Interviewer: The target is a bacterial aspartate dehydrogenase, with this sequence: MFGRKRKSHVTVQPYNPKTQIPVIRASICTGEQVAGFKDRETGKFTEAMLIRGEQNLGEFCTRYEVKQEDIKKEW

The starting antibody Fv is: VH: QVQLQQWGAGLLKPSETLSLTCAVYGVPFSGDWLYWIRQPPGKGLEWIGEINLVGLRNYNPSLKSRVTISVDTSKNQFSLKLSSVTAADTAVYYCARMFIIKGGGGNSLSIIWGQGTMVTVSS VL: DIQMTQSPSSLSASVGDRVTITCRASQSVGSMLNWYQQKPGKAPKLLIYAASNLQSGVPSRFSGSGSGTDFTLTISSLQPEDFATYYCQQLYSNPETFGQGTKLEIK

Folding the sequences together gives this model.
């Protein structure tokens, strides 16, 4: 329990907007919303974070330097 | 069965704040997208903005400085405020809800619209 | 912003005709496109979601196709109740945008 950093998740890893599209995907199967990145060339989606509320959404945007208005929507 | 009903004042003077409320009946909120959309008389549809119930809020850039969309999940209601109205804001205003319908044969998406509220801004 | 251009803007047709309405996006929207029907004085009604999925309760004479930038709504045999204005909407990118509408009138 000592050595645990409450904010180790604060390691910022900016996404690359030239090759990646930030996406929230609403799973029709589960109803869950997953934030991640779609490769602009291949279309492959890589999951980054399950989004359950404002805290998760804020963490996603901060960690990857994503503007909320730039997030695309998919289902 | 899901239904939306909307209300608010339909006649405003320039500089006033438009305030509309939309109540959602039937299936409870669950990861939904909630919308406000408007249609000037005789014209097409304009997206005003949205809330995703995980906290994502997006507004039309042309309206962003004047628009607030809010949710009260305890009442299953969401609202629109549009400040500093002018005659150009005269339109029918619609709320809408996009949500997942769960079924034994598979899930699907649905969008349900409110009945519309005519808002007239006097000159 | 993604512009949605519908063609034609208006159209006259007879009962029984096959009708095709197109929608073109200025950038790819994948399959994130809906089609709506609107009658005078009423809210839009969803016909097709995700480009090609028929909404429950919508007659099977309605169909949608396409992906990316080019989308089509087809009515296979026009009925009297189908005279309305039709809109496409992209939901992929903010701001979400609608086509300008296609008014379908009786000939």
């Amino acid at each position: 329990m000592f050595g645990r950093k409450r904010k180790s998740h604060v390691t910022v890893q900016p996404y690359n907007p030239k090759t990646q599209i930030p996406v929230i995907r609403a799973s029709i199967c589960t109803g869950e919303q997953v934030a991640g990145f779609k490769d602009r060339e291949t279309g492959k989606f890589t999951e980054a974070m399950l989004i359950r509320g404002e805290q998760n959404l804020g963490e996603f945007c901060t960690r990857y330097e994503v503007k909320q208005e730039d997030i695309k929507k998919e289902w | 069965q899901v239904q939306l009903q909307q209300w608010g004042a339909g006649l405003l003077k320039p500089s006033e704040t438009l305030s509309l409320t939309c109540a959602v009946y039937g299936v409870p909120f669950s990861g939904d997208w909630l919308y406000w959309i408007r249609q000037p008389p005789g014209k097409g549809l304009e997206w005003i903005g949205e809330i995703n119930l995980v906290g994502l809020r997006n507004y039309n850039p042309s309206l962003k400085s004047r628009v607030t969309i809010s949710v009260d999940t305890s009442k299953n209601q969401f609202s629109l405020k549009l400040s500093s109205v002018t005659a150009a804001d005269t339109a029918v205003y619609y709320c809408a809800r996009m949500f997942i319908i769960k079924g034994g044969g598979g899930n699907s998406l649905s969008i349900i619209w409110g009945q519309g509220t005519m808002v007239t801004v006097s000159s | 912003d993604i512009q949605m251009t519908q063609s034609p803007s208006s159209l006259s047709a007879s009962v029984g005709d096959r009708v095709t309405i197109t929608c073109r996006a200025s950038q790819s929207v994948g399959s994130m496109l809906n089609w709506y029907q609107q009658k005078p004085g009423k809210a839009p009604k969803l016909l097709i979601y995700a480009a090609s999925n028929l909404q429950s309760g919508v007659p099977s004479r309605f169909s949608g196709s396409g992906s990316g930038t080019d989308f089509t709504l087809t009515i296979s045999s026009l009925q009297p109740e189908d005279f309305a204005t039709y809109y496409c909407q992209q939901l992929y990118s903010n701001p979400e945008t609608f086509g300008q509408g296609t008014k379908l009138e009786i000939k």

Designer: Every structure and effect discussed here is a computed prediction rather than a measurement.

Interviewer: With each chain numbered sequentially, H: and L: marking the antibody's heavy and light chains and target residues left unprefixed, how does H:R57H/L:L91E/L:Y92Q fare?

Designer: It comes out behind the starting design in the prediction. L:E91 gains a salt bridge to K73, but H:R57's bridge to E54 disappears. L:Q92 also gives up the tyrosine's packing against K72 and E74 and its backbone hydrogen bond with K73. Together, the losses may outweigh the new charge pair.

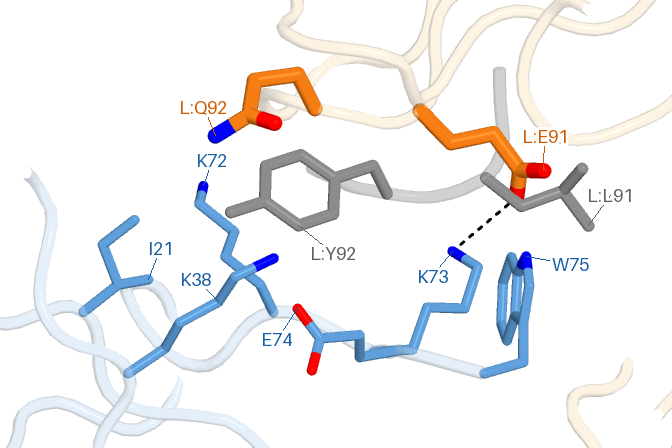
L:Y92Q and L:L91E are shown near K72, K73, E74 and W75, with old side chains gray, new ones orange and target residues blue. Only one of the repeated predictions is pictured each time, with dashes for its possible hydrogen bonds; only those that persist from model to model count as bonds in the text.

Interviewer: What about H:N52S/L:S93D?

Designer: Predicted affinity is lower, so the starting design remains the current lead. L:D93 turns a hydrogen bond with K72 into a salt bridge, while the shorter H:S52 loses the hydrogen bond to Q33. Their effects cannot be separated here.

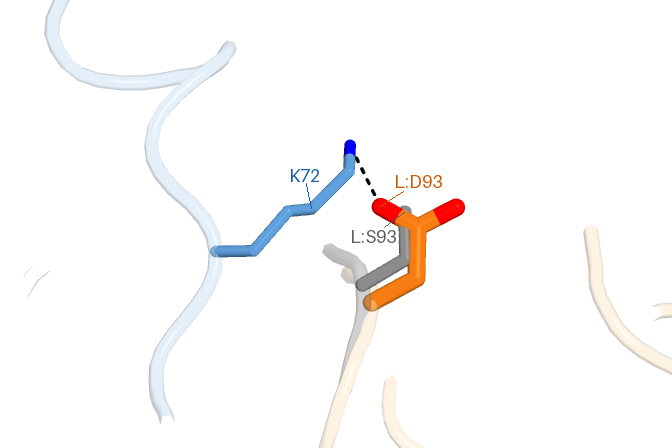
L:S93D is shown beside K72.

Interviewer: And H:G103D, in CDR-H3?

Designer: The modelled interface improves, and this mutant becomes the current lead. Neither glycine nor aspartate has a lasting contact with the target. Elsewhere, H:K64 gains a salt bridge to E69 and L:Y49 settles against W75, so the benefit may be indirect.

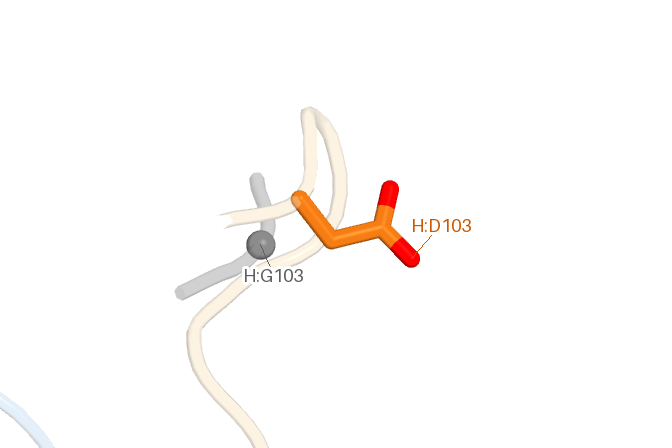
H:G103D is shown with no target residue close enough to draw.

Interviewer: What does H:N107G/L:S93I do?

Designer: It is predicted to weaken binding greatly. H:N107, in CDR-H3, rests against I28 and hydrogen-bonds to the backbone of I28 and C29, whereas glycine only grazes them. L:I93 still lies against K72 but cannot form serine's hydrogen bond. Either loss could contribute.

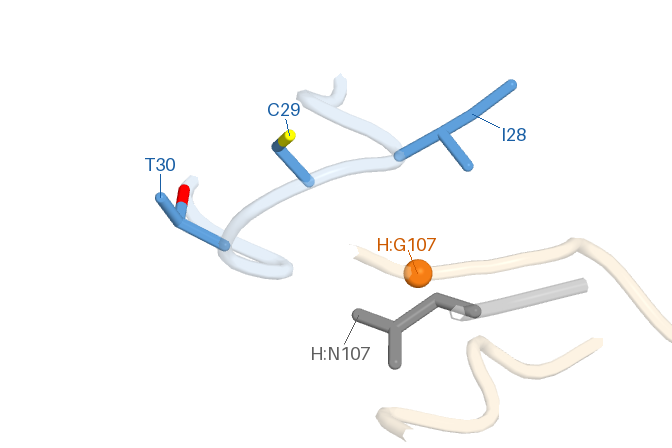
H:N107G is shown with I28, C29 and T30.

Interviewer: How about H:R57L/L:Y92M?

Designer: That mutant is a much poorer predicted binder. In the current lead, H:R57 makes a backbone hydrogen bond to Q68, while L:Y92 bonds to K38 and the K73 backbone and lies against K72 and E74. Both replacements leave only glancing contact. As with glutamine earlier, a flexible chain may be a poor substitute for tyrosine's broad ring.

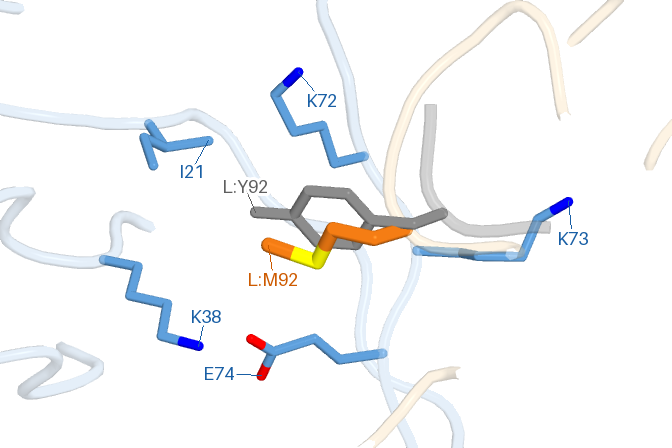
L:Y92M is shown among K38, K72, K73 and E74.

Interviewer: What happens with H:N107I/L:V29I?

Designer: The modelled interface deteriorates sharply. H:I107 still meets I28, but its hydrocarbon side chain makes no hydrogen bonds and no longer engages C29. L:29 has no stable target contact with either residue, which makes the heavy-chain replacement the likelier cause.

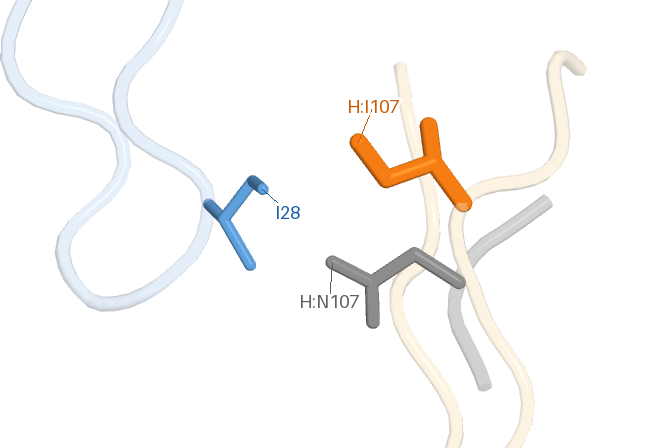
H:N107I is shown beside I28, with the old binder laid onto the new pose.

Interviewer: And H:G55S/L:N94E?

Designer: It falls far behind in the prediction. H:G55 sits at the edge of E54, L57 and Q68, and L:N94 hydrogen-bonds to K73 and the E69 backbone. The mutant cannot be placed reliably, so its contacts are unknown. Serine might crowd the CDR-H2 turn, or glutamate might be too long for asparagine's site.

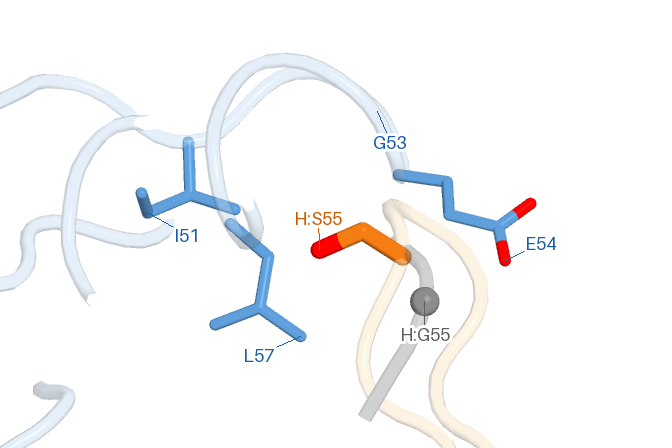
H:G55S is shown near I51, G53, E54 and L57.

Interviewer: What comes of H:N52D/H:N107H?

Designer: Predicted affinity is higher, and both replacements join the current lead. H:D52 keeps the hydrogen bond to Q33. H:H107 gives up the bonds to the target backbone but lies against both I28 and C29, suggesting that a ring can serve in their place. Other contacts shift too: H:W33 moves from K73 to A26, and H:L53 reaches G31. Neither replacement can be credited alone.

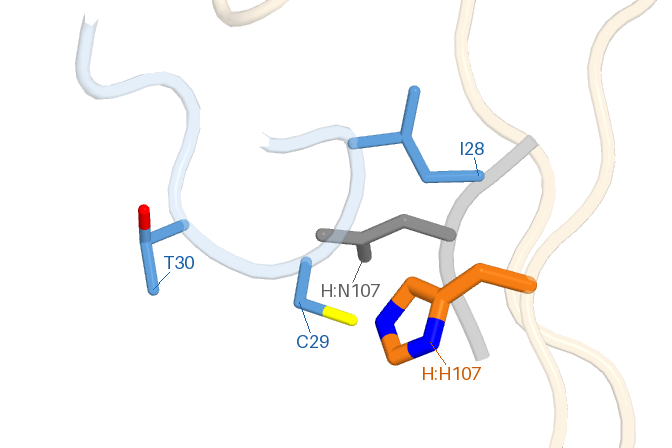
H:N107H is shown with I28, C29 and T30.

Interviewer: How does H:L109M/L:M32W compare?

Designer: Predicted binding is far weaker. In the current lead, H:L109 touches I28 and W75, and L:M32 lies along K73, E74 and W75. No dependable arrangement emerges for the mutant. A bulky tryptophan may overfill the space around W75, though that is only an inference.

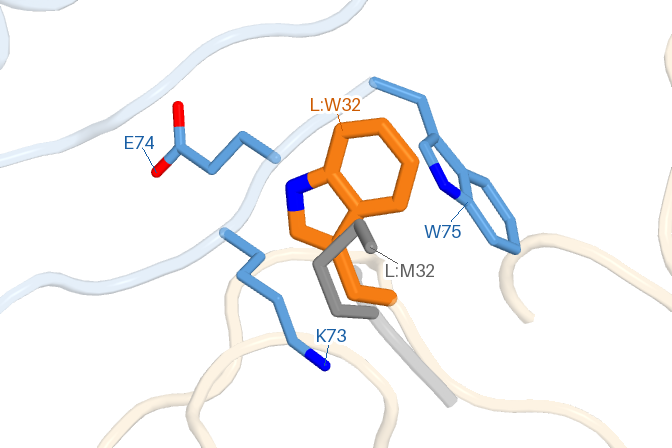
L:M32W is shown near K73, E74 and W75, with the mutant laid onto the earlier design's pose.

Interviewer: What about L:V29I alone?

Designer: Predicted affinity is essentially unchanged, and valine stays. Neither side chain holds a contact with the target. This supports the idea that H:N107I drove the earlier pair's decline, although the background now differs.

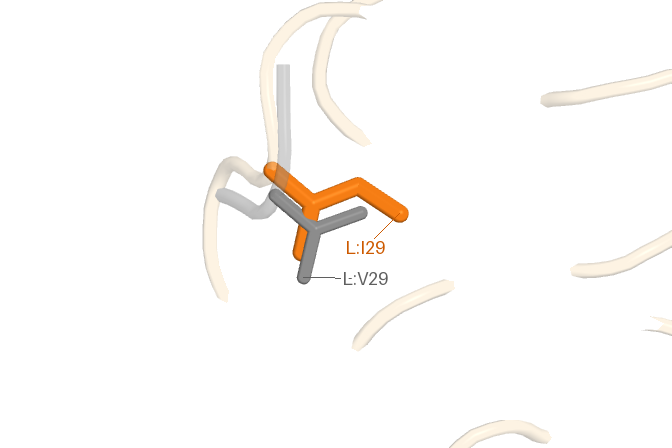
L:V29I is shown with no target residue near enough to include.

Interviewer: And H:F29L/H:D32A/L:G30S?

Designer: This is a better predicted binder, and all three replacements carry forward. L:S30, in CDR-L1, adds a hydrogen bond to E74 where glycine made no lasting contact. The two CDR-H1 positions have no stable target contact before or after. The new bond is a tempting explanation, but the heavy-chain changes could act through loop shape.

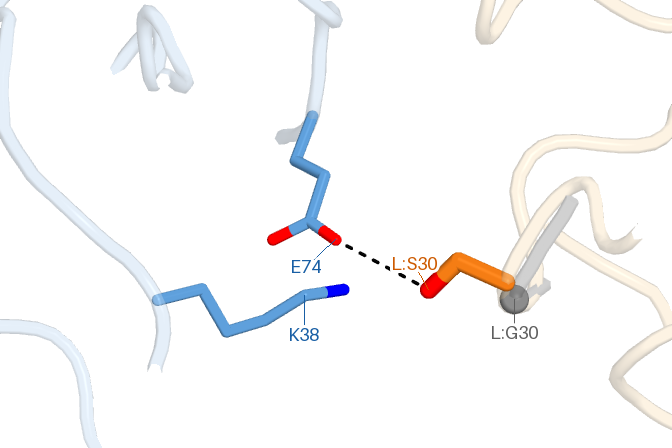
L:G30S is shown with K38 and E74.

Interviewer: What does L:S30A do at that same spot?

Designer: It comes out about level in the prediction, so serine is retained. Alanine lacks the hydroxyl and merely brushes K38 and E74. The hydrogen bond therefore seems to add little, and probably does not explain the preceding gain by itself.

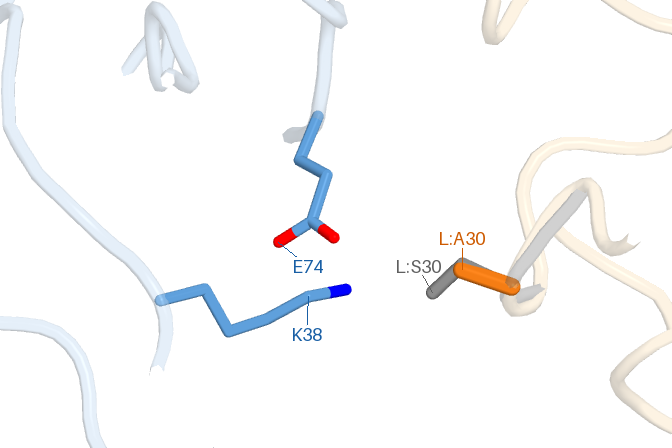
L:S30A is shown with K38 and E74.

Interviewer: How does L:L91F fare?

Designer: Predicted affinity is much lower. This CDR-L3 leucine rests against W75, while the phenylalanine mutant has no trustworthy placement on the target. Its larger, rigid ring may not fit beside the tryptophan.

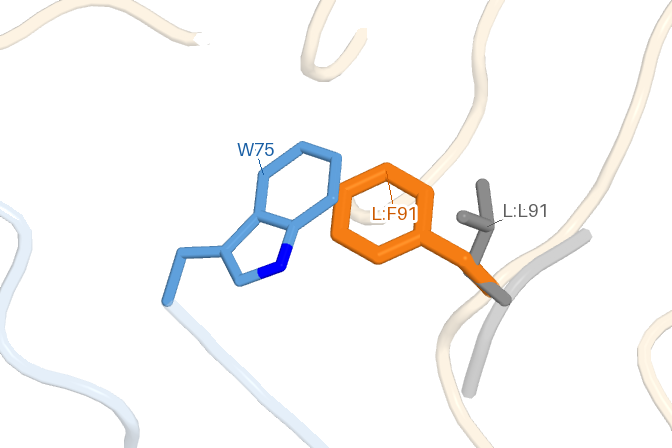
L:L91F is shown beside W75, with the mutant laid onto the earlier design's pose.

Interviewer: And H:L109V?

Designer: The modelled interface is about as good as before, and the current lead keeps leucine. Valine still meets W75 but no longer reaches I28, and L:L91 loses its W75 contact. A new hydrogen bond from H:K102 to the C29 backbone may compensate.

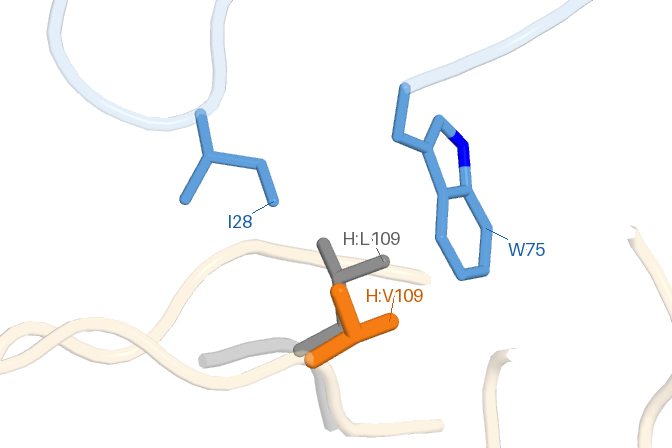
H:L109V is shown with I28 and W75.

Interviewer: What happens with H:N58E/L:S30Y?

Designer: The pair is predicted to weaken binding. H:E58 forms a salt bridge with K73, where asparagine only skimmed Q68. L:Y30 trades the E74 hydrogen bond for contact with K38, and L:M32 loses its contact with K73. Since H:E50 and L:E96 already pair with that lysine, another acid may offer little.

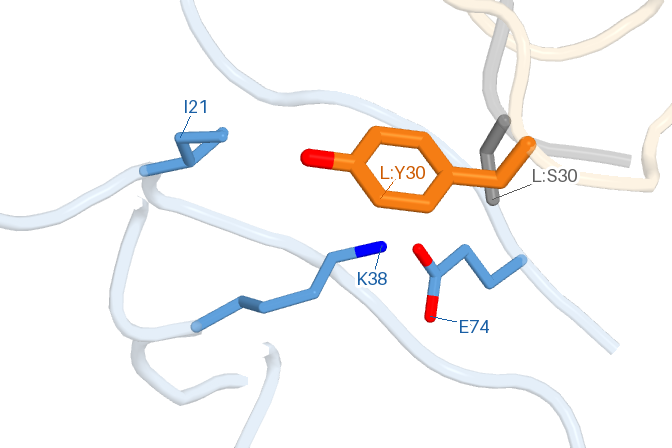
L:S30Y is shown near I21, K38 and E74.

Interviewer: What about L:N94Q?

Designer: It comes out behind in the prediction. Asparagine lies against K73 and hydrogen-bonds to it, while glutamine makes no persistent target contact. The amide is the same, so the extra methylene probably puts it out of position.

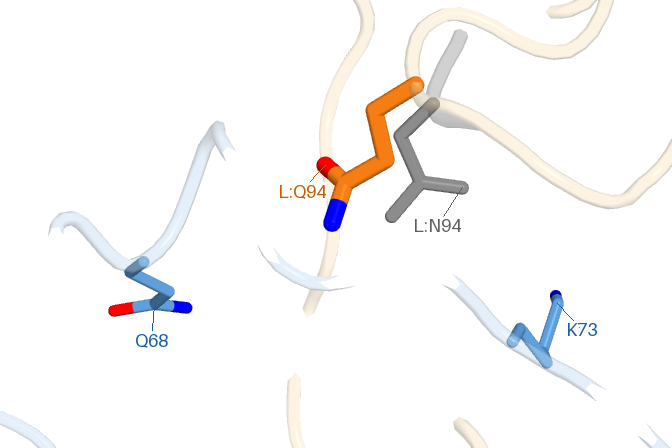
L:N94Q is shown with Q68 and K73.

Interviewer: And H:V54T?

Designer: The modelled interface deteriorates. This CDR-H2 valine nestles against Q33, I51 and R52, and threonine keeps only Q33. The two are similar in size, so swapping a methyl for a hydroxyl likely spoils a nonpolar fit.

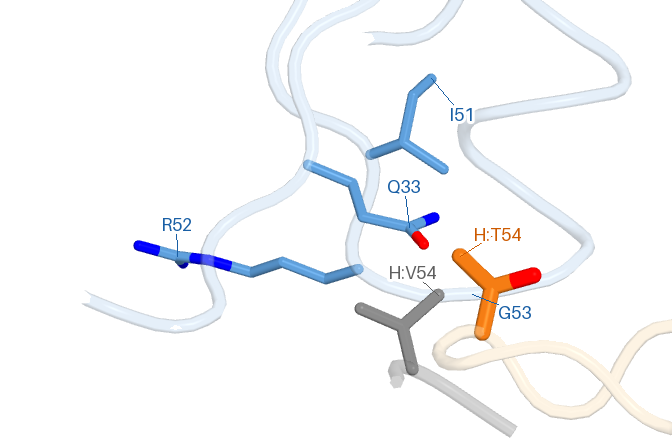
H:V54T is shown among Q33, I51, R52 and G53.

Interviewer: How does H:H107P/H:L109W/L:M32I compare?

Designer: It is a far poorer predicted binder. H:P107 keeps I28 but loses C29, H:W109 keeps W75 but loses I28, and L:I32 keeps W75 but loses K73 and E74. Each position covers less of the target, and proline may also distort CDR-H3, but no single cause is isolated.

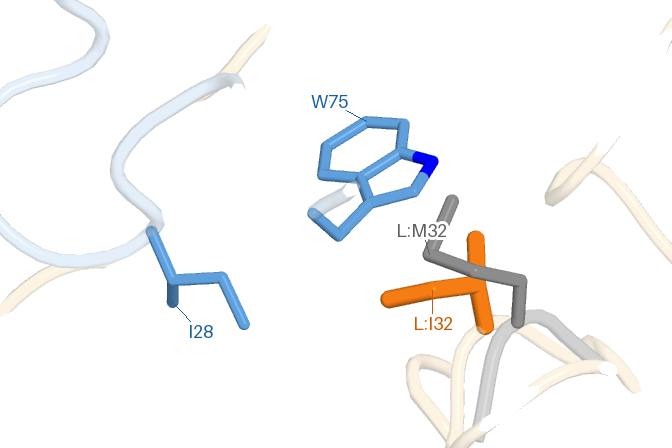
L:M32I is shown with I28 and W75, with the old binder laid onto the new pose.

Interviewer: Which design is best overall?

Designer: The one carrying H:F29L/H:D32A/H:N52D/H:G103D/H:N107H/L:G30S. It comes out far ahead of the start in the prediction, with a confidently modelled interface. Its sequence is: VH: QVQLQQWGAGLLKPSETLSLTCAVYGVPLSGAWLYWIRQPPGKGLEWIGEIDLVGLRNYNPSLKSRVTISVDTSKNQFSLKLSSVTAADTAVYYCARMFIIKDGGGHSLSIIWGQGTMVTVSS VL: DIQMTQSPSSLSASVGDRVTITCRASQSVSSMLNWYQQKPGKAPKLLIYAASNLQSGVPSRFSGSGSGTDFTLTISSLQPEDFATYYCQQLYSNPETFGQGTKLEIK

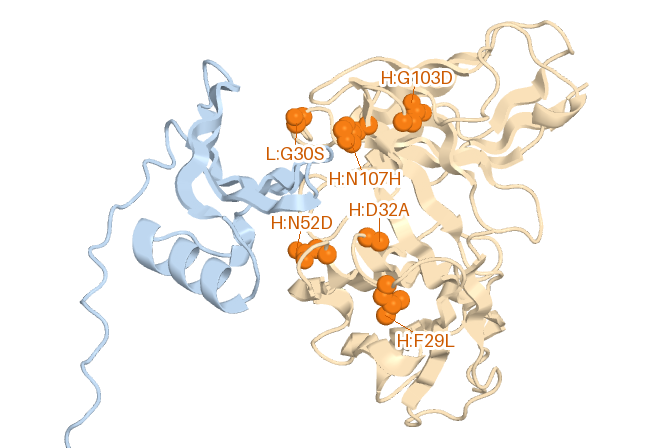
The whole final complex is shown with the target pale blue, the binder pale orange and side chains that differ from the start as orange spheres.

Interviewer: What does this target want from a binder?

Designer: The predictions favor a close fit around K72 through W75. W75 is surrounded by nonpolar and aromatic side chains from H:W33, H:M98, H:L109, L:M32, L:Y49, L:A50 and L:L91. K73 takes acids at H:50 and L:96 and a short amide at L:94, while tyrosine at L:92 covers K72 and E74.

Beyond that stretch, they favor a residue at H:107 that engages both I28 and C29, as histidine does, a hydrogen-bonding partner for Q33 at H:52, and nonpolar valine at H:54. Aspartate at H:103 helps without a direct contact. Serine or alanine serves at L:30, and leucine or valine at H:109.

The predictions argue against a larger ring at L:91, a longer amide at L:94 and a hydroxyl at H:54. Less certainly, because those replacements come in combinations, they also discourage other bulky rings around W75, further acids around K73 and giving up L:Y92.